A histidine stands on a helix of the sperm-associated antigen 7 homolog from Eumalacostraca, beside a hydrophobic patch bordered by charged loops. This surface is the target of the nanobody examined here. All structures and binding outcomes below come from computation, and none has been measured.

The target sequence is: MDLLDSIMSKMAKPPSIDDKQKKLMREQQKVLDEARSKEREELSKFRRQMEQRVHSFILDDRLEKLRLEPMEQVARSVVRDVADVAGLTTYTFGVEGEDRYVMLFKKDYPLDERELHAYRNGLEWDPAQAQRLTAQLAEAQR

The starting nanobody is: DVQLVESGGGLVQPGGSLRLSCAASESLARIKMMAWYRQGPGEQRELVAVILDNSYPVYADSVKGRFTISRDNAKNMVYLLMSNLRPEDTAVYYCNRRGKPPWGQGTQVTVSS

Backbone model:
């Protein structure tokens, strides 16, 4: 084998190796495309379900706010987008990787910094108790 | 307090259409949510449609695809366009901002064959 044949042999990939690599890459890309398609379908289904929950919340006069279950960042982004389109107020509370969740509020709900502080610290908020304390303070100042 | 005056009701045949109007005494630009409610004979008042200040509409299942809520902030008006009316749509219709007193006089819609 002369030097030129050796150089050309090393520069050209064996056809069977190239064909196997190309087939593997195409199969890997097909698997990735199918996974992306399934993920898009699942997110679209989740968005429709969240729209129904948001609409039920809007239609329920008795509710002023709605705490949603903890969710991953991608799901929380869908929730915030659905709520933003509907013109609701949203806040995110809890700890990433543990219990991070979105809370929805009717747009005319009077958000109180004490209420937000409570949620940021993992506490409950009792509006009746807050109103009682305010009334007690007003009575004491008479 | 905001006064709301409903109008546009009447007697229509099944399949007919009506447009209800709600005139507000104050600027709608300050009102975040407006809604139409209805109360049929012997029934409790029910929410029919909501429109938010960004004009996003939400409908009860019973009227989806048949009713359209809209608002015109320049005219201080909220509308309910009712299409393909059915006898079960017969009710007094009210507009309200929060589903709480005071309620207006309402406007009667009667769908009768």

Residues are numbered sequentially along each chain, not by an antibody scheme. The histidine, H55, and target residues I58, L59, V85 and A86 lie mainly against the binder's CDR2. CDR1 meets the target loop K106–D108, while framework residues Y37 and L47 contact target D61 and L59, respectively. Every mutation is in the binder, and each trial starts from and is compared with the best design so far, called the reference.

## Trial 1: K32, M33, Y56

The first trial combines K32→Y, M33→R and Y56→F. K32 lies against target K107 and D108, M33 touches K106, and Y56 covers H55, V85 and A86, with a hydrogen bond to H55.

Predicted affinity rises, and all three mutations enter the reference. Y32 adds contact with target K106 and a hydrogen bond to the G87 backbone. R33 forms salt bridges with target E64 and D108, despite the like charge of K106 nearby. F56 loses the hydrogen bond but keeps the packing. The new polar contacts plausibly outweigh that loss, although no single mutation can be credited.

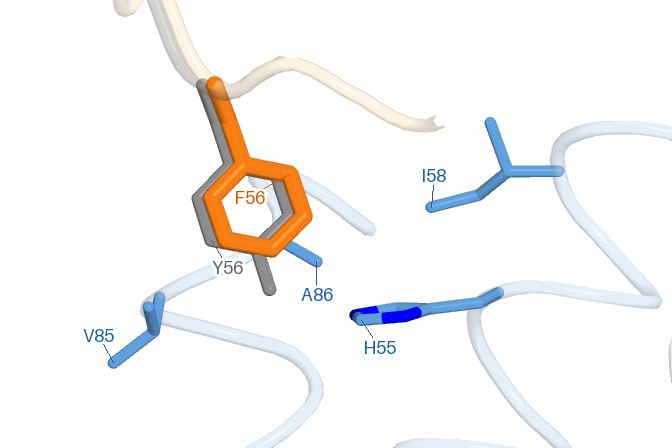
Y56→F beside target H55, I58, V85 and A86, with the old side chain gray, the new one orange and target residues blue. Only one of the repeated predictions is pictured each time, with dashes for its possible hydrogen bonds; only those that persist from model to model count as bonds in the text.

## Trial 2: L52, K100

L52→M alters a contact with target I58, while K100→R replaces a CDR3 lysine that has no steady partner. The pair is predicted to boost binding and is carried forward. M52 still rests on I58, and R100 gains a salt bridge with target E64. Arginine's longer reach may explain the gain, but methionine could also contribute.

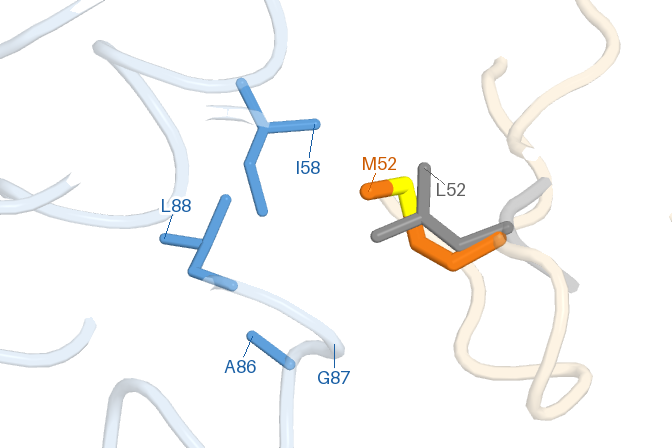
L52→M near target I58, A86, G87 and L88.

## Trial 3: F56

F56→M alone replaces the ring covering target H55, V85 and A86. Predicted affinity falls sharply, so F56 stays. Methionine retains H55 and A86 but loses V85, suggesting that a flexible chain covers this patch less well than a broad, flat ring.

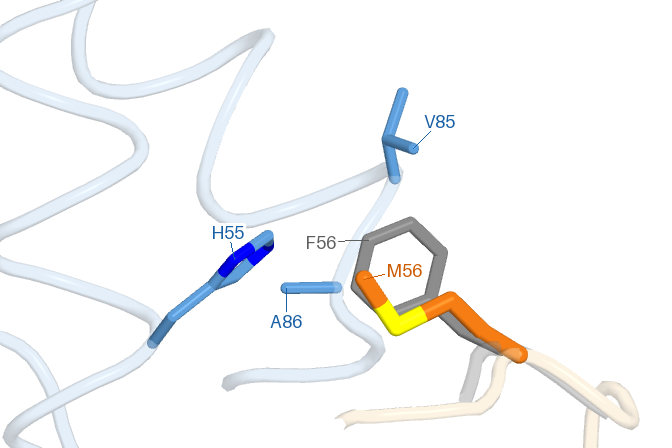
F56→M beside target H55, V85 and A86.

## Trial 4: V50, N54, V58

V50→A, N54→V and V58→M all lie in CDR2. V50 touches target I58, N54 hydrogen-bonds to the V85 backbone, and V58 sits against H55, I58 and L59. Together they are predicted to diminish binding greatly and are discarded. The variant cannot be placed reliably, leaving its contacts unknown. Alanine may leave a gap, valine lacks a hydrogen-bonding side chain, and methionine may crowd the helix.

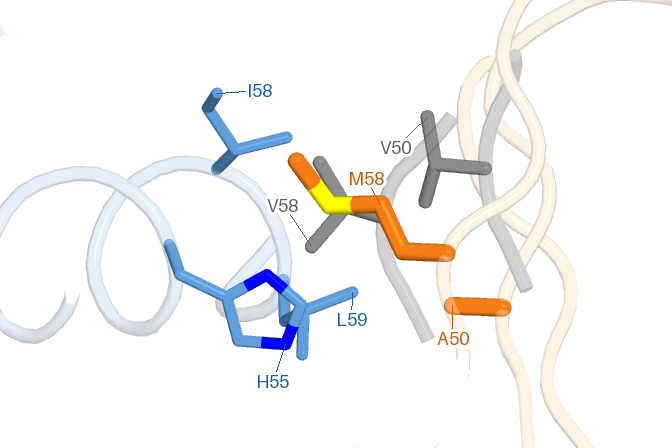
V58→M and V50→A near target H55, I58 and L59.

## Trial 5: Y32, R33, G99

This trial makes Y32→N, R33→I and G99→R. Y32 bonds to the target's G87 backbone and lies along K106–D108. R33 pairs with target D61 in this model of the reference, and G99 only grazes D61.

Predicted affinity is essentially unchanged, and the reference stands. N32 hydrogen-bonds to the target's K107 backbone, I33 touches K106 and D108, and R99 takes up the D61 salt bridge, though close to positive R62. Binder R98 gains bonds to the target backbone at D61 and L63, while R100 loses E64. Gains and losses appear to cancel.

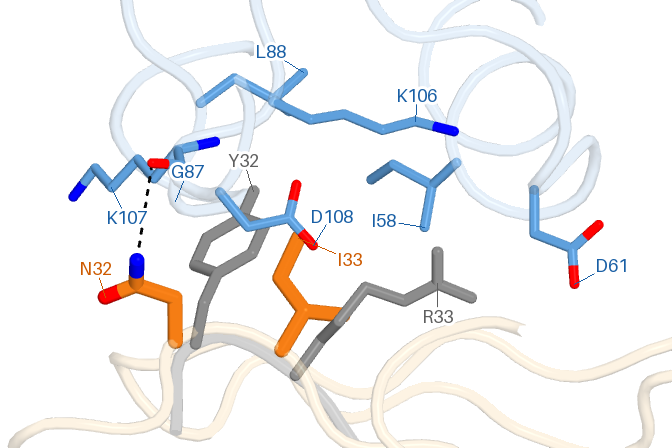
Y32→N and R33→I near target D61, G87 and K106–D108.

## Trial 6: V58, Y59, G99

V58→P changes the valine against target H55, I58 and L59, while Y59→D and G99→S change residues that just brush target L59 and D61. Predicted affinity falls steeply, and none is kept. No dependable binding mode emerges. Proline may distort the strand carrying position 58, although its effect is not isolated.

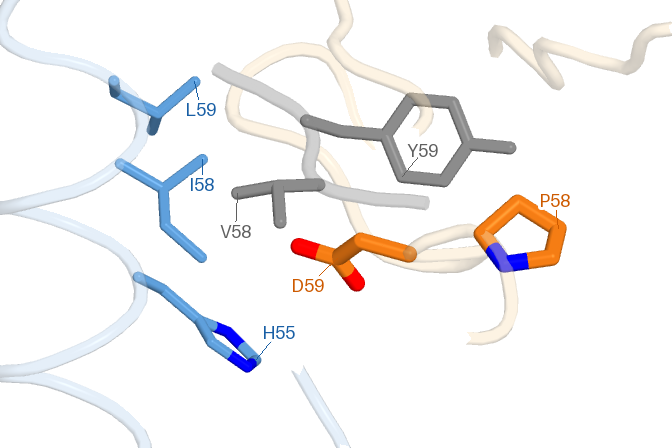
V58→P and Y59→D overlaid on the reference pose, near target H55, I58 and L59.

## Trial 7: R33, R98

R33→E and R98→S replace two arginines. R33 pairs with target D61, and R98 holds D108 by both a salt bridge and a backbone hydrogen bond. The mutations are predicted to diminish binding severely, so both arginines remain. The complex is uncertain, but exchanging two positive charges for a negative one probably suits these acidic partners poorly.

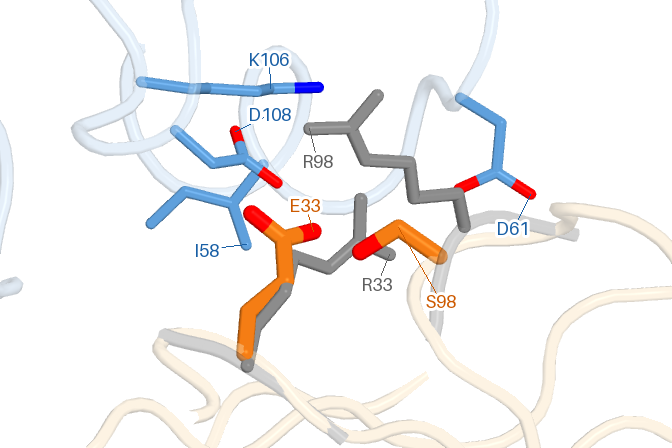
R33→E and R98→S overlaid on the reference pose, near target D61, K106 and D108.

## Trial 8: Y32, F56, Y59

Y32→I, F56→H and Y59→I change three aromatic residues. Y32 contacts target G87 and K106–D108, F56 covers H55, V85 and A86, and Y59 skims L59. A large fall in predicted affinity rules out the set. No reliable contacts are available, but isoleucine cannot reproduce the Y32 hydrogen bond, and histidine may be too polar for the patch under F56.

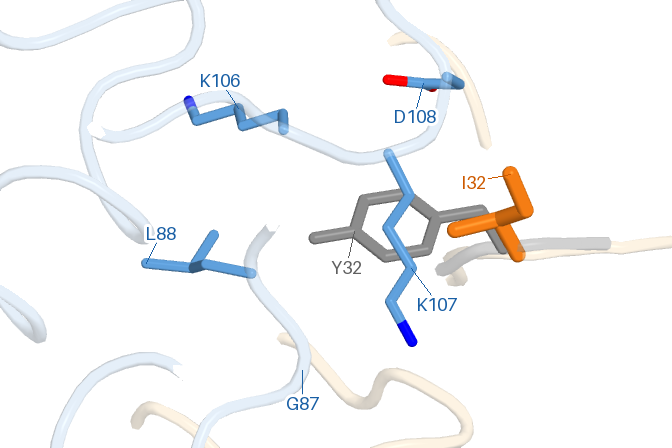
Y32→I overlaid on the reference pose, near target G87, L88 and K106–D108.

## Trial 9: R98

R98→E reverses the charge of the residue holding target D108. This one mutation is predicted to diminish binding greatly and is rejected. Although the variant has no settled placement, the result isolates position 98. Glutamate probably replaces attraction with repulsion from target D108 and nearby E64.

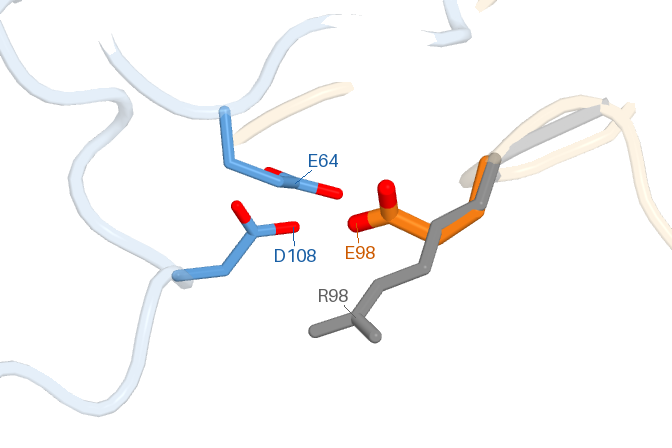
R98→E overlaid on the reference pose, near target E64 and D108.

## Trial 10: N54, V58

N54→S shortens the residue bonded to the target's V85 backbone, and V58→L enlarges the one against H55, I58 and L59. Predicted affinity falls far below that of the reference, which is retained. The geometry is unresolved, but even these conservative changes may upset the fit, with serine too short or leucine too bulky.

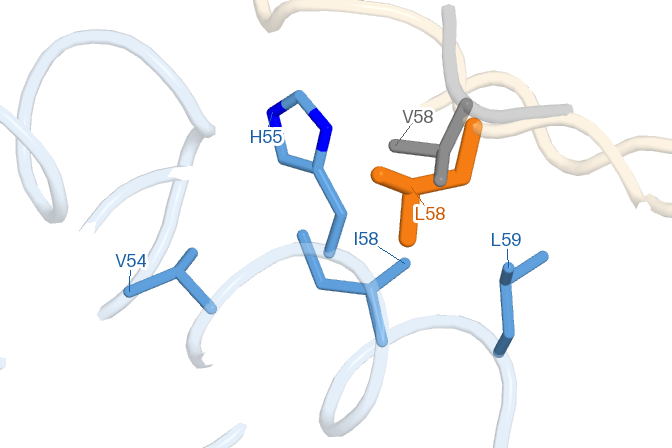
V58→L overlaid on the reference pose, near target V54, H55, I58 and L59.

## Trial 11: M52

M52→E puts a carboxylate where methionine touches target I58. Predicted affinity falls heavily, and M52 is kept. The model gives no trustworthy complex. Since both leucine and methionine serve here, the likely cost is drawing a charge out of water onto a hydrophobic surface.

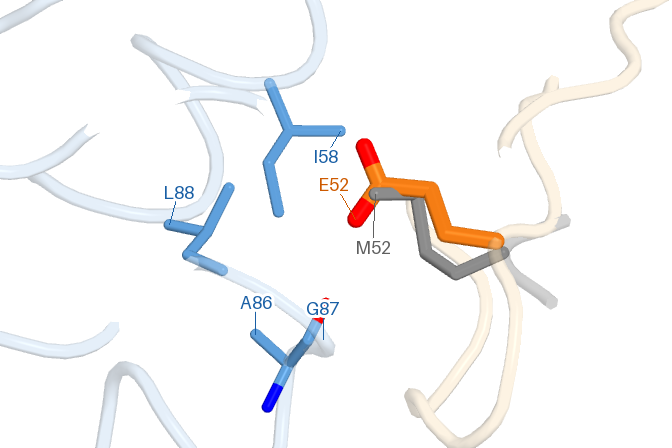
M52→E overlaid on the reference pose, near target I58 and A86–L88.

## Trial 12: Y32, V58, Y59

Y32→F removes the hydroxyl from the residue bonded to target G87, V58→N alters the contact with H55, I58 and L59, and Y59→E replaces a marginal neighbor of L59. The combination is predicted to diminish binding strongly and is dropped. Without a credible pose, a lost hydrogen bond and a polar amide on the hydrophobic patch remain only possible causes.

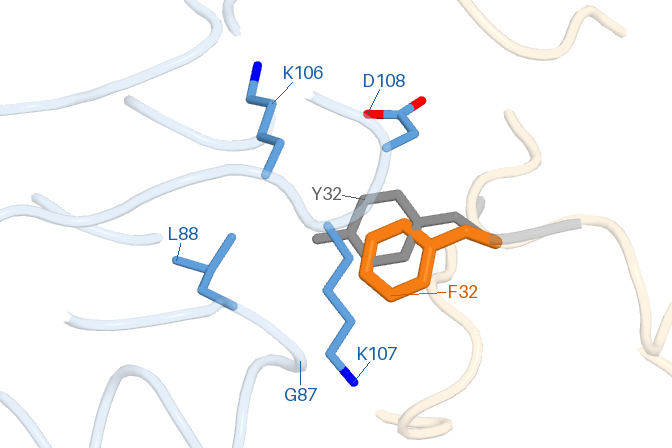
Y32→F overlaid on the reference pose, near target G87, L88 and K106–D108.

## Trial 13: Y32, V58

Y32→R replaces the ring along target G87 and K106–D108, and V58→T changes the valine on H55, I58 and L59. Predicted affinity falls sharply, leaving the reference in place. The binding mode is undetermined. Arginine may be repelled by the two target lysines, while threonine keeps valine's shape but brings a hydroxyl to a largely nonpolar contact.

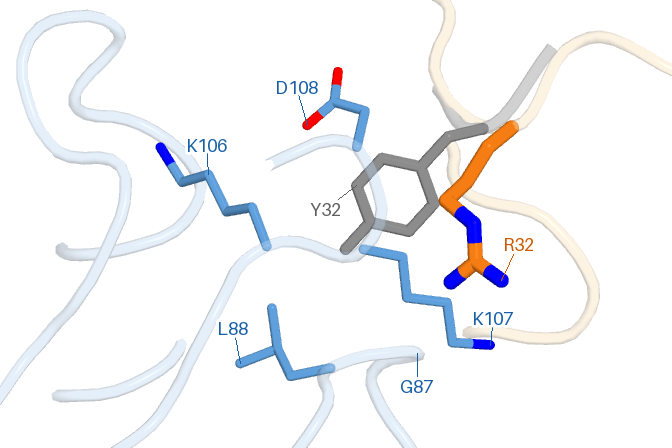
Y32→R overlaid on the reference pose, near target G87, L88 and K106–D108.

## Trial 14: D53, N54, Y59

The mutations are D53→V, N54→R and Y59→H. D53 forms a salt bridge with target K107, N54 bonds to the V85 backbone, and Y59 scarcely reaches L59. The set is predicted to diminish binding greatly and is not adopted. New contacts cannot be assigned, but making CDR2 more positive near K107 is plausibly unfavorable.

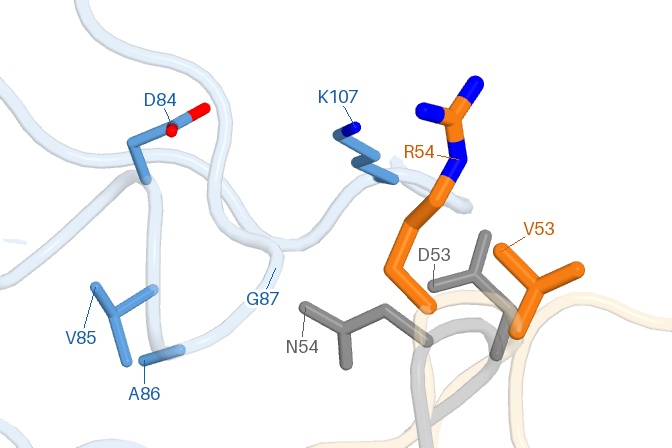
N54→R and D53→V near target D84–G87 and K107.

## Trial 15: V50, R98

V50→I enlarges a contact with target I58, and R98→T replaces the partner of target D108. Predicted affinity falls by a wide margin, and neither is retained. The variant finds no convincing position. Losing the R98 salt bridge would fit trials 7 and 9, although crowding at position 50 cannot be excluded.

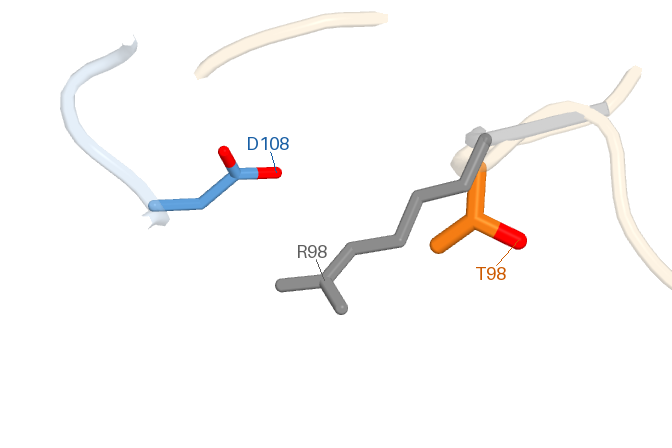
R98→T overlaid on the reference pose, near target D108.

## Trial 16: Y32, Y59, G99

Y32→V shrinks the residue spanning target G87 and K106–D108, while Y59→A and G99→L alter glancing contacts with target L59 and D61. These mutations are predicted to diminish binding severely and are set aside. V32 touches only K107. L99 gains packing and a backbone hydrogen bond with D61, but binder M52 and R100 lose target I58 and E64, respectively. The added contact apparently cannot offset losses across the interface.

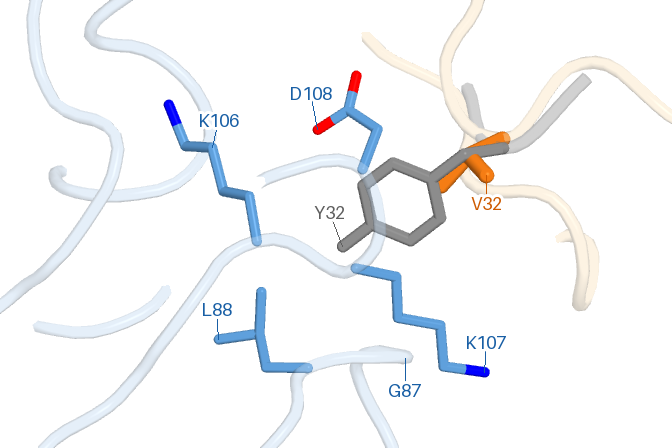
Y32→V near target G87, L88 and K106–D108.

## Trial 17: Y32, V50, R98

Y32→E, V50→I and R98→Y alter the contacts with target G87 and K106–D108, with I58, and with D108, respectively. Predicted affinity falls steeply, and the reference holds. No firm pose is obtained. Any attraction between E32 and the target lysines seems insufficient to offset the other changes, including the loss of R98.

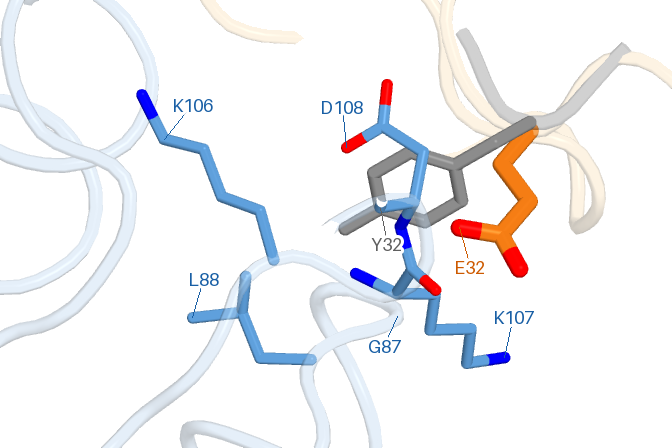
Y32→E overlaid on the reference pose, near target G87, L88 and K106–D108.

## Trial 18: M34

M34→I changes a CDR1 residue with no steady target contact. Predicted affinity rises, and the variant becomes the reference. I34 has no steady partner either, so contacts do not explain the gain. This position usually faces the nanobody core, where a branched side chain might steady the loop bearing Y32 and R33.

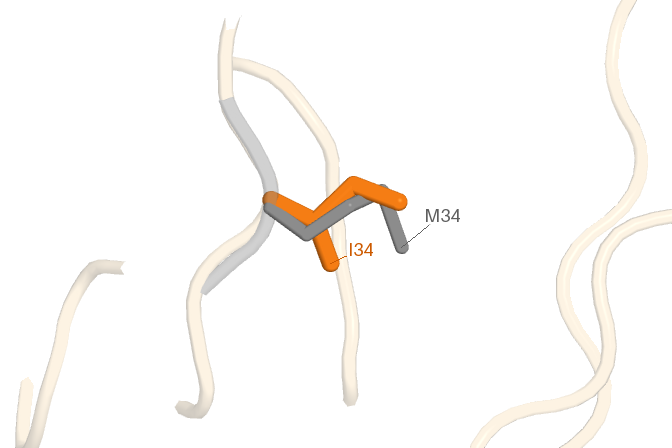
M34→I, with no target residue close enough to be drawn.

## The resulting design

The best design is that of trial 18, which carries K32→Y, M33→R, M34→I, L52→M, Y56→F and K100→R. Its predicted affinity is far above that of the start, and its interface is modelled with confidence.

Its sequence is: DVQLVESGGGLVQPGGSLRLSCAASESLARIYRIAWYRQGPGEQRELVAVIMDNSFPVYADSVKGRFTISRDNAKNMVYLLMSNLRPEDTAVYYCNRRGRPPWGQGTQVTVSS

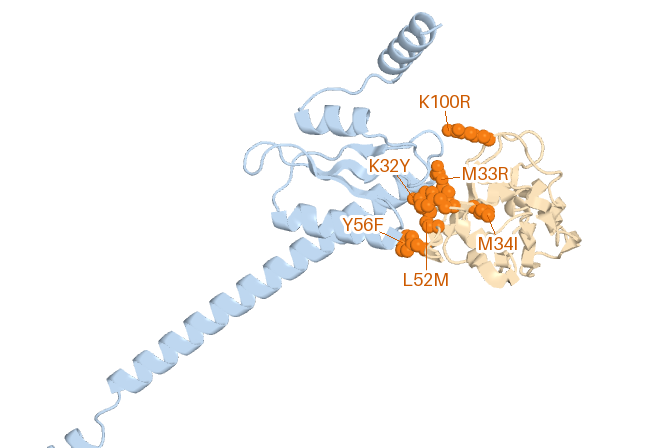
The final complex, with the target pale blue, the binder pale orange and side chains that differ from the start as orange spheres.

## What the target favors

The predictions favor a closely fitted hydrophobic CDR2 over target H55, I58, L59, V85 and A86: a ring at binder position 56, a nonpolar chain at 52, and valines at 50 and 58. The valines are only ever changed alongside other residues, so their individual importance is less certain.

Around this patch, the favored design matches charge locally. Binder R33, R98 and R100 face target E64 and D108, with the clearest evidence for R98, while binder D53 pairs with target K107. Binder Y32 and N54 hydrogen-bond to the target backbone, and I34 is favored without a direct contact.

The predictions argue most directly against glutamate at 52 or 98 and methionine at 56. More tentatively, they discourage changing the size or polarity of V58, or giving up the hydrogen bonds of Y32 and N54 without replacing them.